Student: The target is the acyl-coenzyme A thioesterase PaaI from Bacillota.

Target sequence: MVKKQIDEYQIYEKHYEQIHEQVKNDPYAQSLGIQLTKFEAGFAEATLEVQSTMVNTYGTVHGAVIYAVADHAFSAACNAYGKTSLGLSTTIQFIESAKPGDKIVARATEVKRNYRTGFYRIDVLHEQNLIATMEAVSYRKDHYFSELDEQD

Starting minibinder: SRQDRMDAMAARLVRAALRFAEENPLVLTPEGDDSNEALILELQQVALDNGFTDHETFRIMIAVMRDLDSR

Predicted structure:
């Protein structure tokens, strides 16, 4: 377990540029204007400026938009090691609203990384106020995406 | 205590997973990915069905998967 985790940090360090490009190139996140602003092993930060088209009938941001920003940060953080990782389950709590013009920031932090699973906490903030929190479990496939194989 | 109940649930889920793996040889192996995903989700649901919150289940599953991976 410890040896495998050490090797994965080496994969991240060796292949940072390729992994970063792969996790950043998310067509859905791009279509919403979500930007990956920090990308590190077990940590990622994504941002979105709320647009007038993203609000519900009450004039506040749709929860789906908050989820999308949180999910993108989660996806980047759990895939940072180049090992194909998919969302297995997520639980989000919506705490406060956001409005058009607000910049919201999702920060994903690795709580635990096991052989088959990763456990992540994602906080979504506006001006340092927590607007949502998410707990996420990733399933870690036993292969690397984009031919990122460990060489002999 | 509540933590004791969570620890007991984690231990119960580890035993359930190991028994299932004895009966299904590919489970908990890389070759059994689809079965592993289903098992993990099922274990989470057992904790929820026993009255643990989503957050408590998240913590329980950290312990469960750490234990299973140590074997």
């Amino acid at each position: 377990m410890v040896k495998k985790q050490i090797d994965e940090y080496q994969i991240y360090e060796k292949h940072y540029e390729q992994i970063h490009e792969q996790v950043k190139n998310d067509p859905y996140a791009q279509s919403l204007g979500i930007q990956l602003t920090k990308f590190e092993a077990g940590f990622a930060e994504a941002t979105l400026e709320v647009q007038s088209t993203m609000v519900n009938t009450y004039g506040t941001v749709h929860g789906a938009v908050i989820y999308a920003v949180a999910d993108h940060a989660f996806s980047a953080a759990c895939n940072a090691y180049g090992k194909t990782s998919l969302g297995l389950s997520t639980t989000i709590q919506f705490i406060e609203s956001a409005k058009p013009g607000d910049k919201i920031v999702a920060r994903a932090t690795e709580v635990k990384r096991n052989y088959r699973t990763g456990f992540y906490r994602i906080d979504v903030l506006h001006e340092q106020n927590l607007i949502a929190t998410m707990e996420a479990v990733s399933y870690r496939k036993d292969h690397y995406f984009s031919e990122l194989d460990e060489q002999d | 205590s509540r933590q004791d109940r969570m620890d007991a649930m984690a231990a119960r889920l580890v035993r359930a997973a190991l028994r299932f793996a004895e009966e299904n040889p590919l489970v908990l192996t890389p070759e059994g990915d689809d079965s592993n995903e289903a098992l993990i989700l099922e274990l989470q649901q057992v904790a929820l069905d026993n009255g643990f919150t989503d957050h408590e289940t998240f913590r329980i599953m950290i312990a469960v998967m750490r234990d299973l991976d140590s074997r």

Tutor: Every structure and effect on binding here is computed, so treat each as a plausible guess rather than a measurement.

Student: What is the expected outcome of methionine in place of the binder's Thr29?

Tutor: Binding is likely much impaired, so the start remains the running best. This loop threonine only grazes the target's Arg116. With methionine, the binder cannot be placed reliably, which so slight a contact doesn't explain.

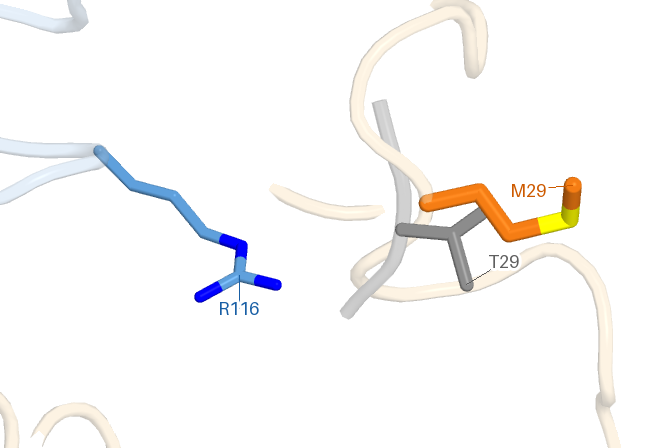
Methionine (orange) in place of Thr29 (gray), overlaid on the earlier pose, with the target's Arg116 in blue. Throughout, dashed lines are the polar contacts of just the one model drawn; the text follows the consensus of the predictions, so the two can differ.

Student: Does the variant with histidine in place of Asp54 bind less well than the running best?

Tutor: No, it is predicted to bind far better, and becomes the running best. Both side chains rest against the target's Thr91 from helix 3, while the binder's Glu37 loses its salt bridge to the target's Lys141. A largely neutral ring may suit that threonine better than a carboxylate, but the contacts don't account for so large a gain.

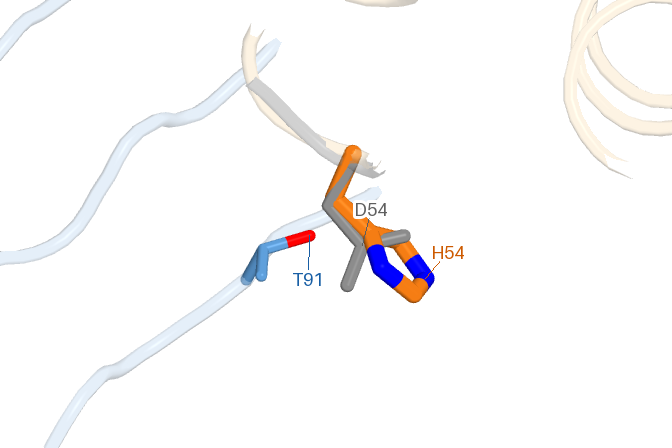
Histidine in place of Asp54, beside the target's Thr91.

Student: Tighter or looser with tyrosine in place of Asp69?

Tutor: Much looser, by prediction. From helix 3, the aspartate lies against the target's Tyr115 and hydrogen-bonds to its backbone. The variant has no dependable binding position, suggesting that a bulky ring cannot stand in for this short acid.

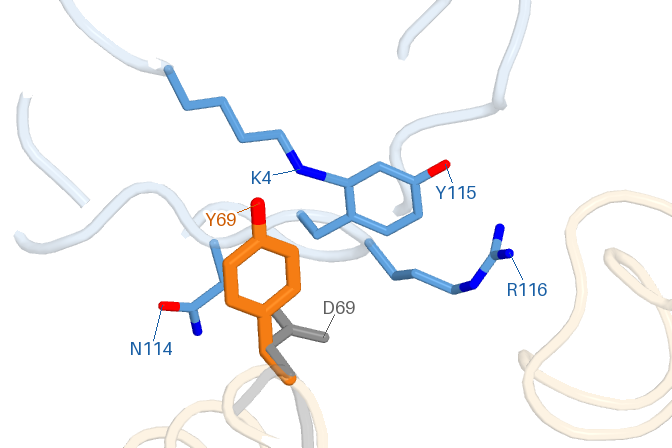
Tyrosine in place of Asp69, overlaid on the earlier pose, with the target's Asn114, Tyr115 and Arg116.

Student: How would you sort leucine in place of Arg66: stronger binder, weaker binder or no change?

Tutor: A much weaker binder is expected. The arginine, on helix 3, sits near the target's Lys112, which is also positive. Removing that repulsion sounds helpful, yet no convincing complex emerges. Perhaps a greasy side chain is a poor match for this polar spot.

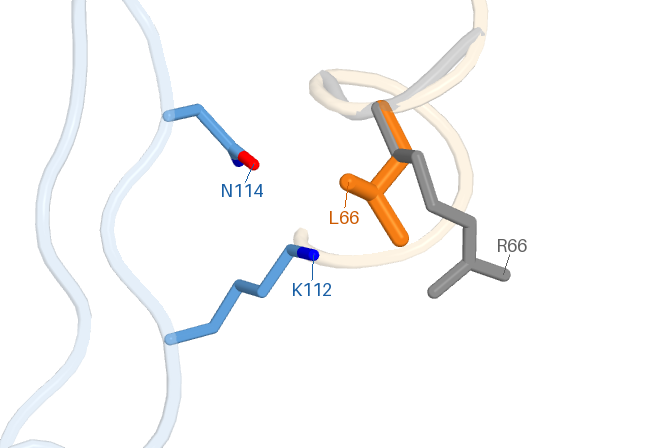
Leucine in place of Arg66, overlaid on the earlier pose, with the target's Lys112 and Asn114.

Student: Would isoleucine in place of Glu37 give me a better binder than I have now?

Tutor: Yes, a better one is predicted, and it joins His54 in the running best. Both residues press on the target's Leu88 and Tyr139 from helix 2. With the glutamate's salt bridge already gone, a hydrophobic side chain probably suits those neighbours better.

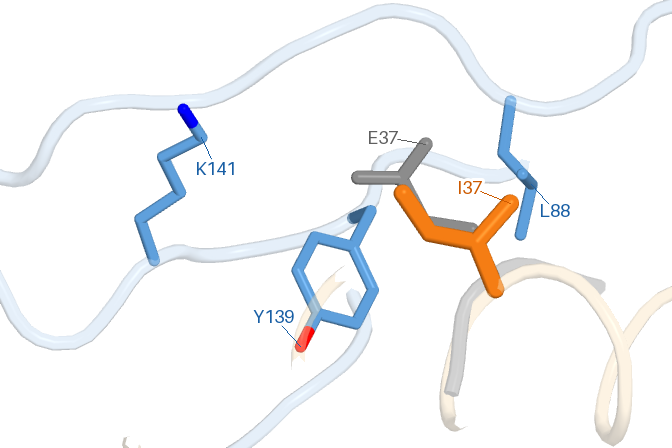
Isoleucine in place of Glu37, with the target's Leu88, Tyr139 and Lys141.

Student: What should I expect from glutamine in place of Phe58?

Tutor: Binding is likely to suffer badly. From helix 3, the phenylalanine covers the target's strand residues Phe119, Glu135, Ala136 and Val137. Glutamine keeps only Phe119 and Glu135, and the binder's Met65 also comes away from Phe119. The broad nonpolar ring seems to anchor this patch.

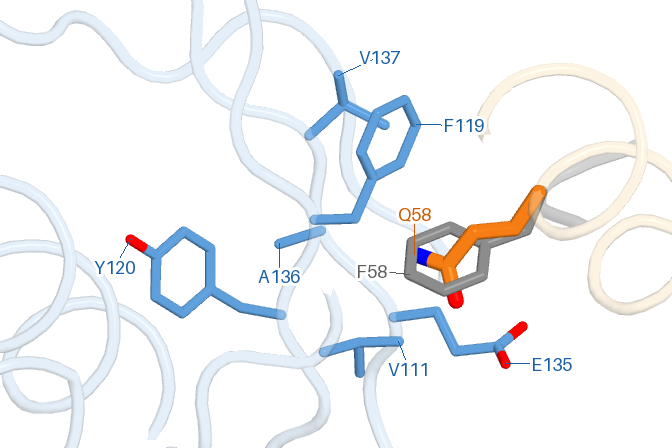
Glutamine in place of Phe58, with the target's Phe119, Glu135, Ala136 and Val137.

Student: Does lysine in place of Pro30 make it bind less well?

Tutor: No, it is predicted to bind about as well, so proline stays. Either loop residue touches the target's Asp142. Lysine brings the opposite charge but forms no salt bridge, which may be why it adds nothing.

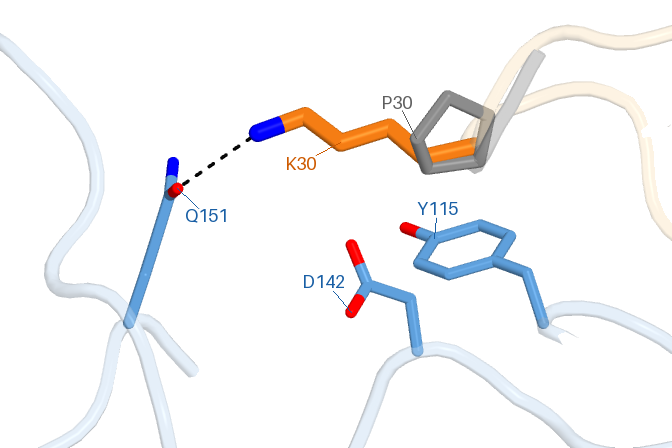
Lysine in place of Pro30, with the target's Tyr115, Asp142 and Gln151.

Student: Tighter or looser after tyrosine in place of Leu68?

Tutor: Neither, really, in the prediction, and the running best stands. This helix 3 leucine just brushes the target's Met1, and tyrosine finds no lasting partner. The binder's Asp69 gains contact with the target's Asn114 and Arg116, without evident benefit.

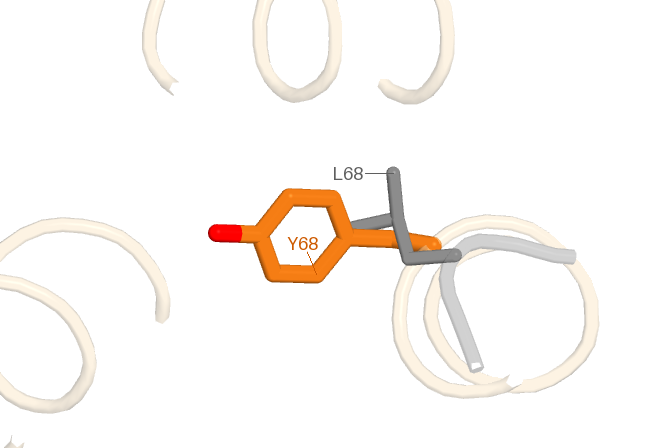
Tyrosine in place of Leu68, with no target residue near enough to draw.

Student: Stronger, weaker or unchanged with tyrosine in place of Met61?

Tutor: Far weaker, as modelled. The methionine, on helix 3, leans on the target's Phe119. Tyrosine keeps that contact and reaches the target's Val137 too, but the binder's Asp69 loses its salt bridge to the target's Arg116. The stiffer, larger side chain may shift how the helix sits, so extra contact needn't help.

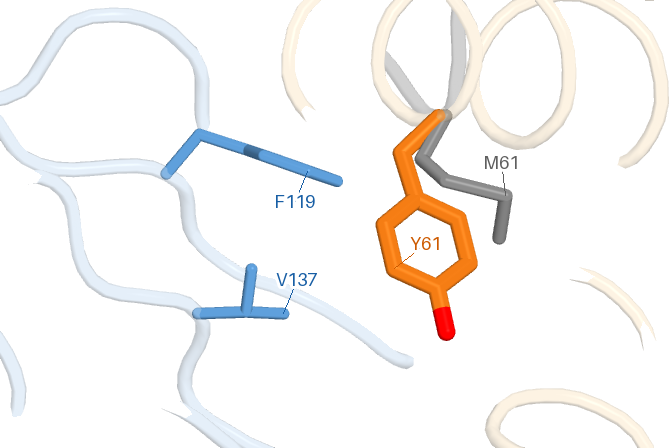
Tyrosine in place of Met61, with the target's Phe119 and Val137.

Student: Would ordering phenylalanine in place of Ile62 get me a better binder?

Tutor: No, expect a worse one. Both residues meet the target's Lys112 and Phe119 from helix 3, so the contacts offer no clear cause. The compact isoleucine may simply fit better.

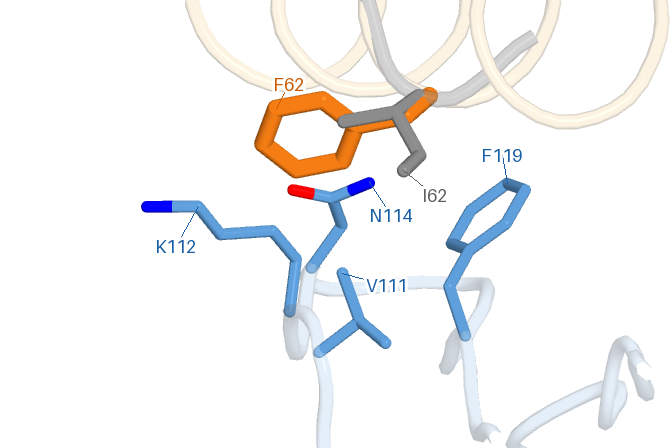
Phenylalanine in place of Ile62, with the target's Lys112 and Phe119.

Student: How is isoleucine in place of His55 expected to compare with the running best?

Tutor: Binding is likely to be greatly impaired. This helix 3 histidine rests on the target's Glu135 and hydrogen-bonds to it. Isoleucine hardly reaches the glutamate and cannot form that bond, probably depriving the acid of a useful partner.

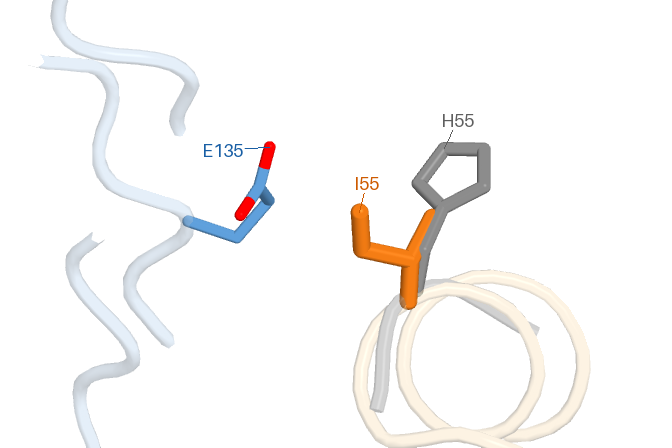
Isoleucine in place of His55, beside the target's Glu135.

Student: Does the variant with tryptophan in place of Asp33 bind less well?

Tutor: Yes, less well, according to the prediction. The aspartate, on helix 2, touches the target's Tyr139 and hydrogen-bonds to it. Tryptophan lies against both Tyr139 and the target's Lys141 but loses the bond, and the added surface apparently doesn't compensate.

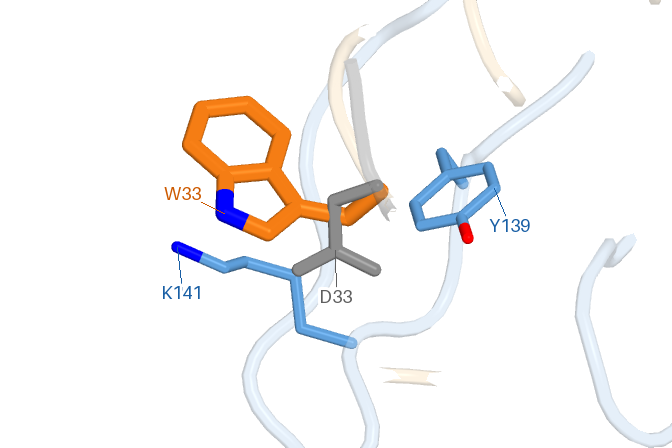
Tryptophan in place of Asp33, with the target's Tyr139 and Lys141.

Student: Tighter or looser with glutamate in place of Gln44?

Tutor: Neither is predicted, so glutamine stays. Each hydrogen-bonds to the target's Ser89 from helix 2. They have similar shapes, and the added charge seems to matter little.

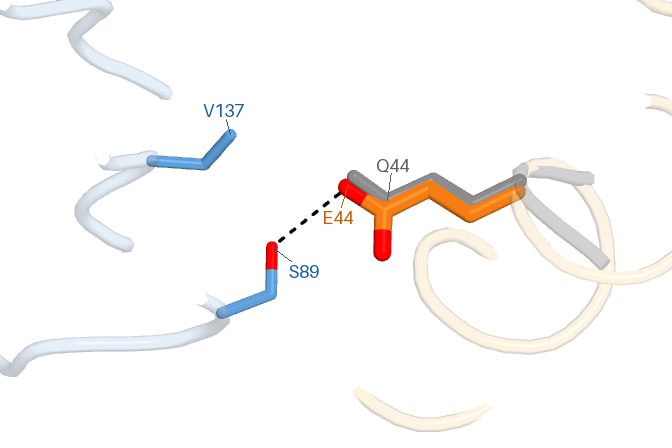
Glutamate in place of Gln44, with the target's Ser89 and Val137.

Student: Which bin takes asparagine in place of Phe58: stronger, weaker or no change?

Tutor: Weaker, by a wide predicted margin. Asparagine hydrogen-bonds to the target's Glu135 but gives up the ring's broad packing. The binder's Met65 also loses the target's Phe119, and its Asp69 loses a hydrogen bond to the backbone of the target's Arg116. A new polar bond appears to be a poor exchange for that packing.

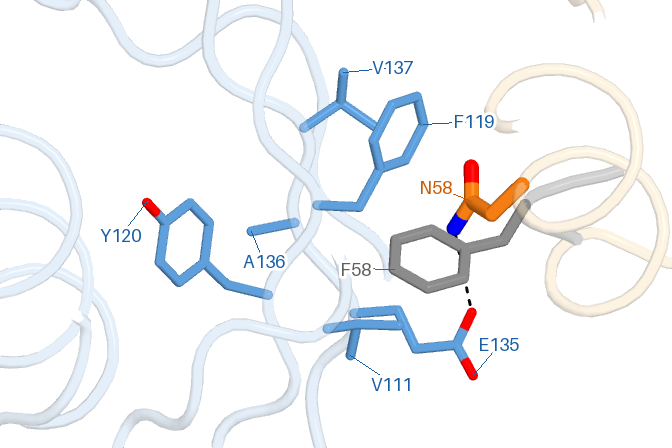
Asparagine in place of Phe58, with the target's Phe119, Glu135, Ala136 and Val137.

Student: Would serine in place of Arg66 give me a better binder?

Tutor: Yes, it is expected to, and the swap is carried into the running best. Arginine lies against the target's Lys112, whereas serine hydrogen-bonds to the target's Asn114. Leucine also removes the positive charge and fares badly, so the gain probably depends on serine being small and polar.

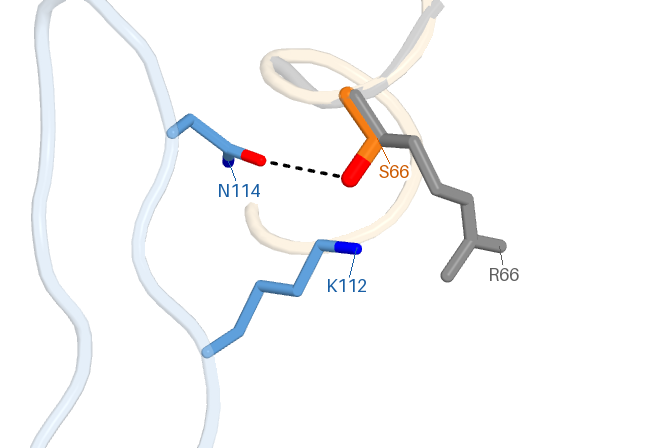
Serine in place of Arg66, with the target's Lys112 and Asn114.

Student: What is the expected outcome of phenylalanine in place of Asn36?

Tutor: Likely comparable binding, so it isn't kept. On helix 2, phenylalanine gives up asparagine's hydrogen bond to the target's Tyr139, but still touches that ring and adds the target's Arg116. Elsewhere, Arg116 loses its links to the binder's Leu28 and Asp69 and bonds to the binder's Thr29 backbone. The binder's Pro30 meets the target's Met1, and Asp69 forms a salt bridge with the target's Lys3. These trades may roughly cancel.

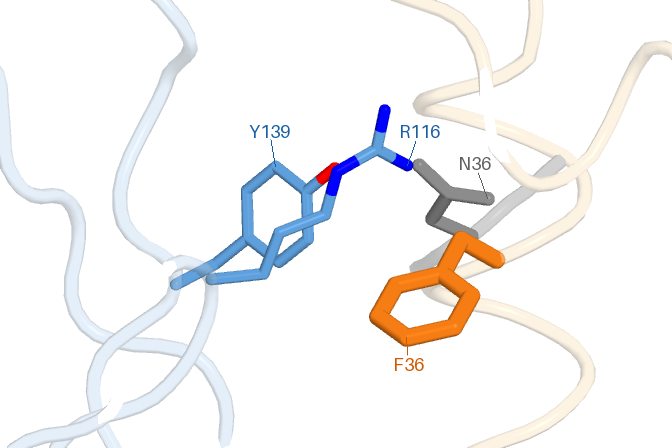
Phenylalanine in place of Asn36, with the target's Arg116 and Tyr139.

Student: Does serine in place of Phe58 bind less well than the running best?

Tutor: Yes, far less well, as computed. Serine scarcely reaches the target's Phe119 and Glu135, and leaves its Ala136 and Val137 untouched. The binder's Met65 and Asp69 suffer the same losses as with asparagine here. Serine is presumably too small and polar to fill the ring's space.

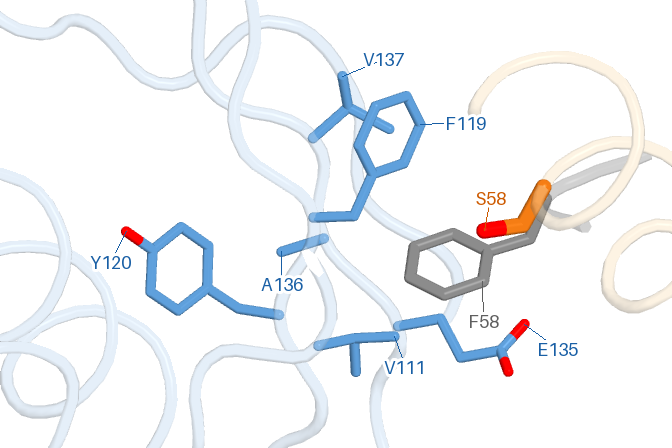
Serine in place of Phe58, with the target's Phe119, Glu135, Ala136 and Val137.

Student: Tighter or looser after methionine in place of Gln44?

Tutor: Neither, really, as modelled, and glutamine remains. Methionine touches the target's Ser89 without glutamine's hydrogen bond, suggesting that packing can substitute for it here.

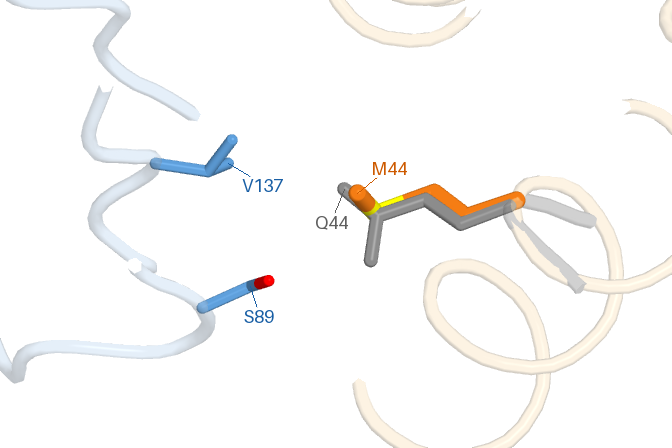
Methionine in place of Gln44, with the target's Ser89 and Val137.

Student: Stronger, weaker or no change for isoleucine in place of Leu41?

Tutor: No real change is predicted, so leucine stays. Both nestle against the target's Leu88 from helix 2, and that hydrophobic contact seems indifferent to where the side chain branches.

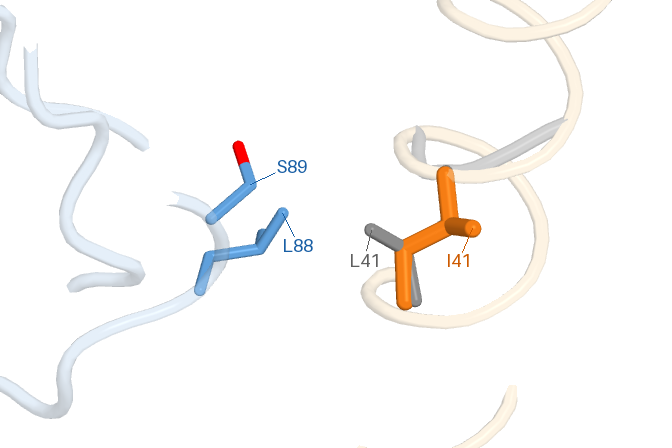
Isoleucine in place of Leu41, with the target's Leu88 and Ser89.

Student: Which design is best overall?

Tutor: The one with histidine in place of Asp54, isoleucine in place of Glu37 and serine in place of Arg66. It is predicted to bind far better than the start, with a confidently modelled interface.

Its sequence: SRQDRMDAMAARLVRAALRFAEENPLVLTPEGDDSNIALILELQQVALDNGFTHHETFRIMIAVMSDLDSR

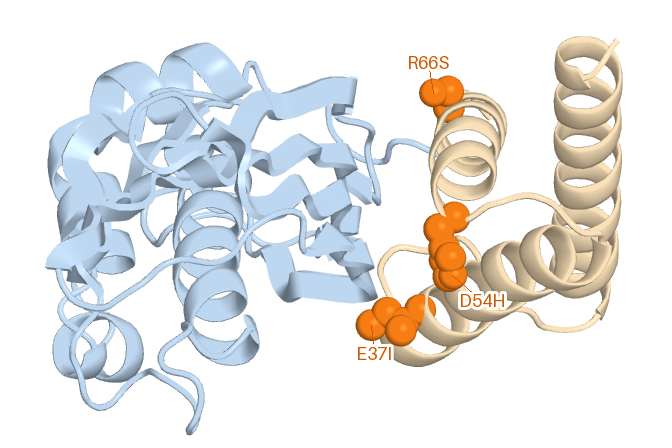
The whole final complex, with the target pale blue, the binder pale orange and the side chains that differ from the start as orange spheres.

Student: So what does this target want from a binder?

Tutor: The predictions favor well-fitted hydrophobic packing across the target's strands. On binder helix 3, Phe58, Met61, Ile62 and Met65 gather around the target's Phe119. On helix 2, Ile37 and Ile40 cover the target's Leu88 and Tyr139, with leucine or isoleucine at 41 also meeting Leu88.

Around that core they favor particular polar partners: histidine at binder position 54 against the target's Thr91, histidine at 55 for its Glu135, aspartate at 33 for its Tyr139, a small serine at 66 for its Asn114, and aspartate at 69 for its loop residues Tyr115 and Arg116. Binder positions 30, 36, 44 and 68 look more forgiving.

They disfavor smaller polar residues at binder position 58, aromatic bulk at 33, 61, 62 or 69, branched hydrophobic side chains at 55 or 66, and methionine at 29.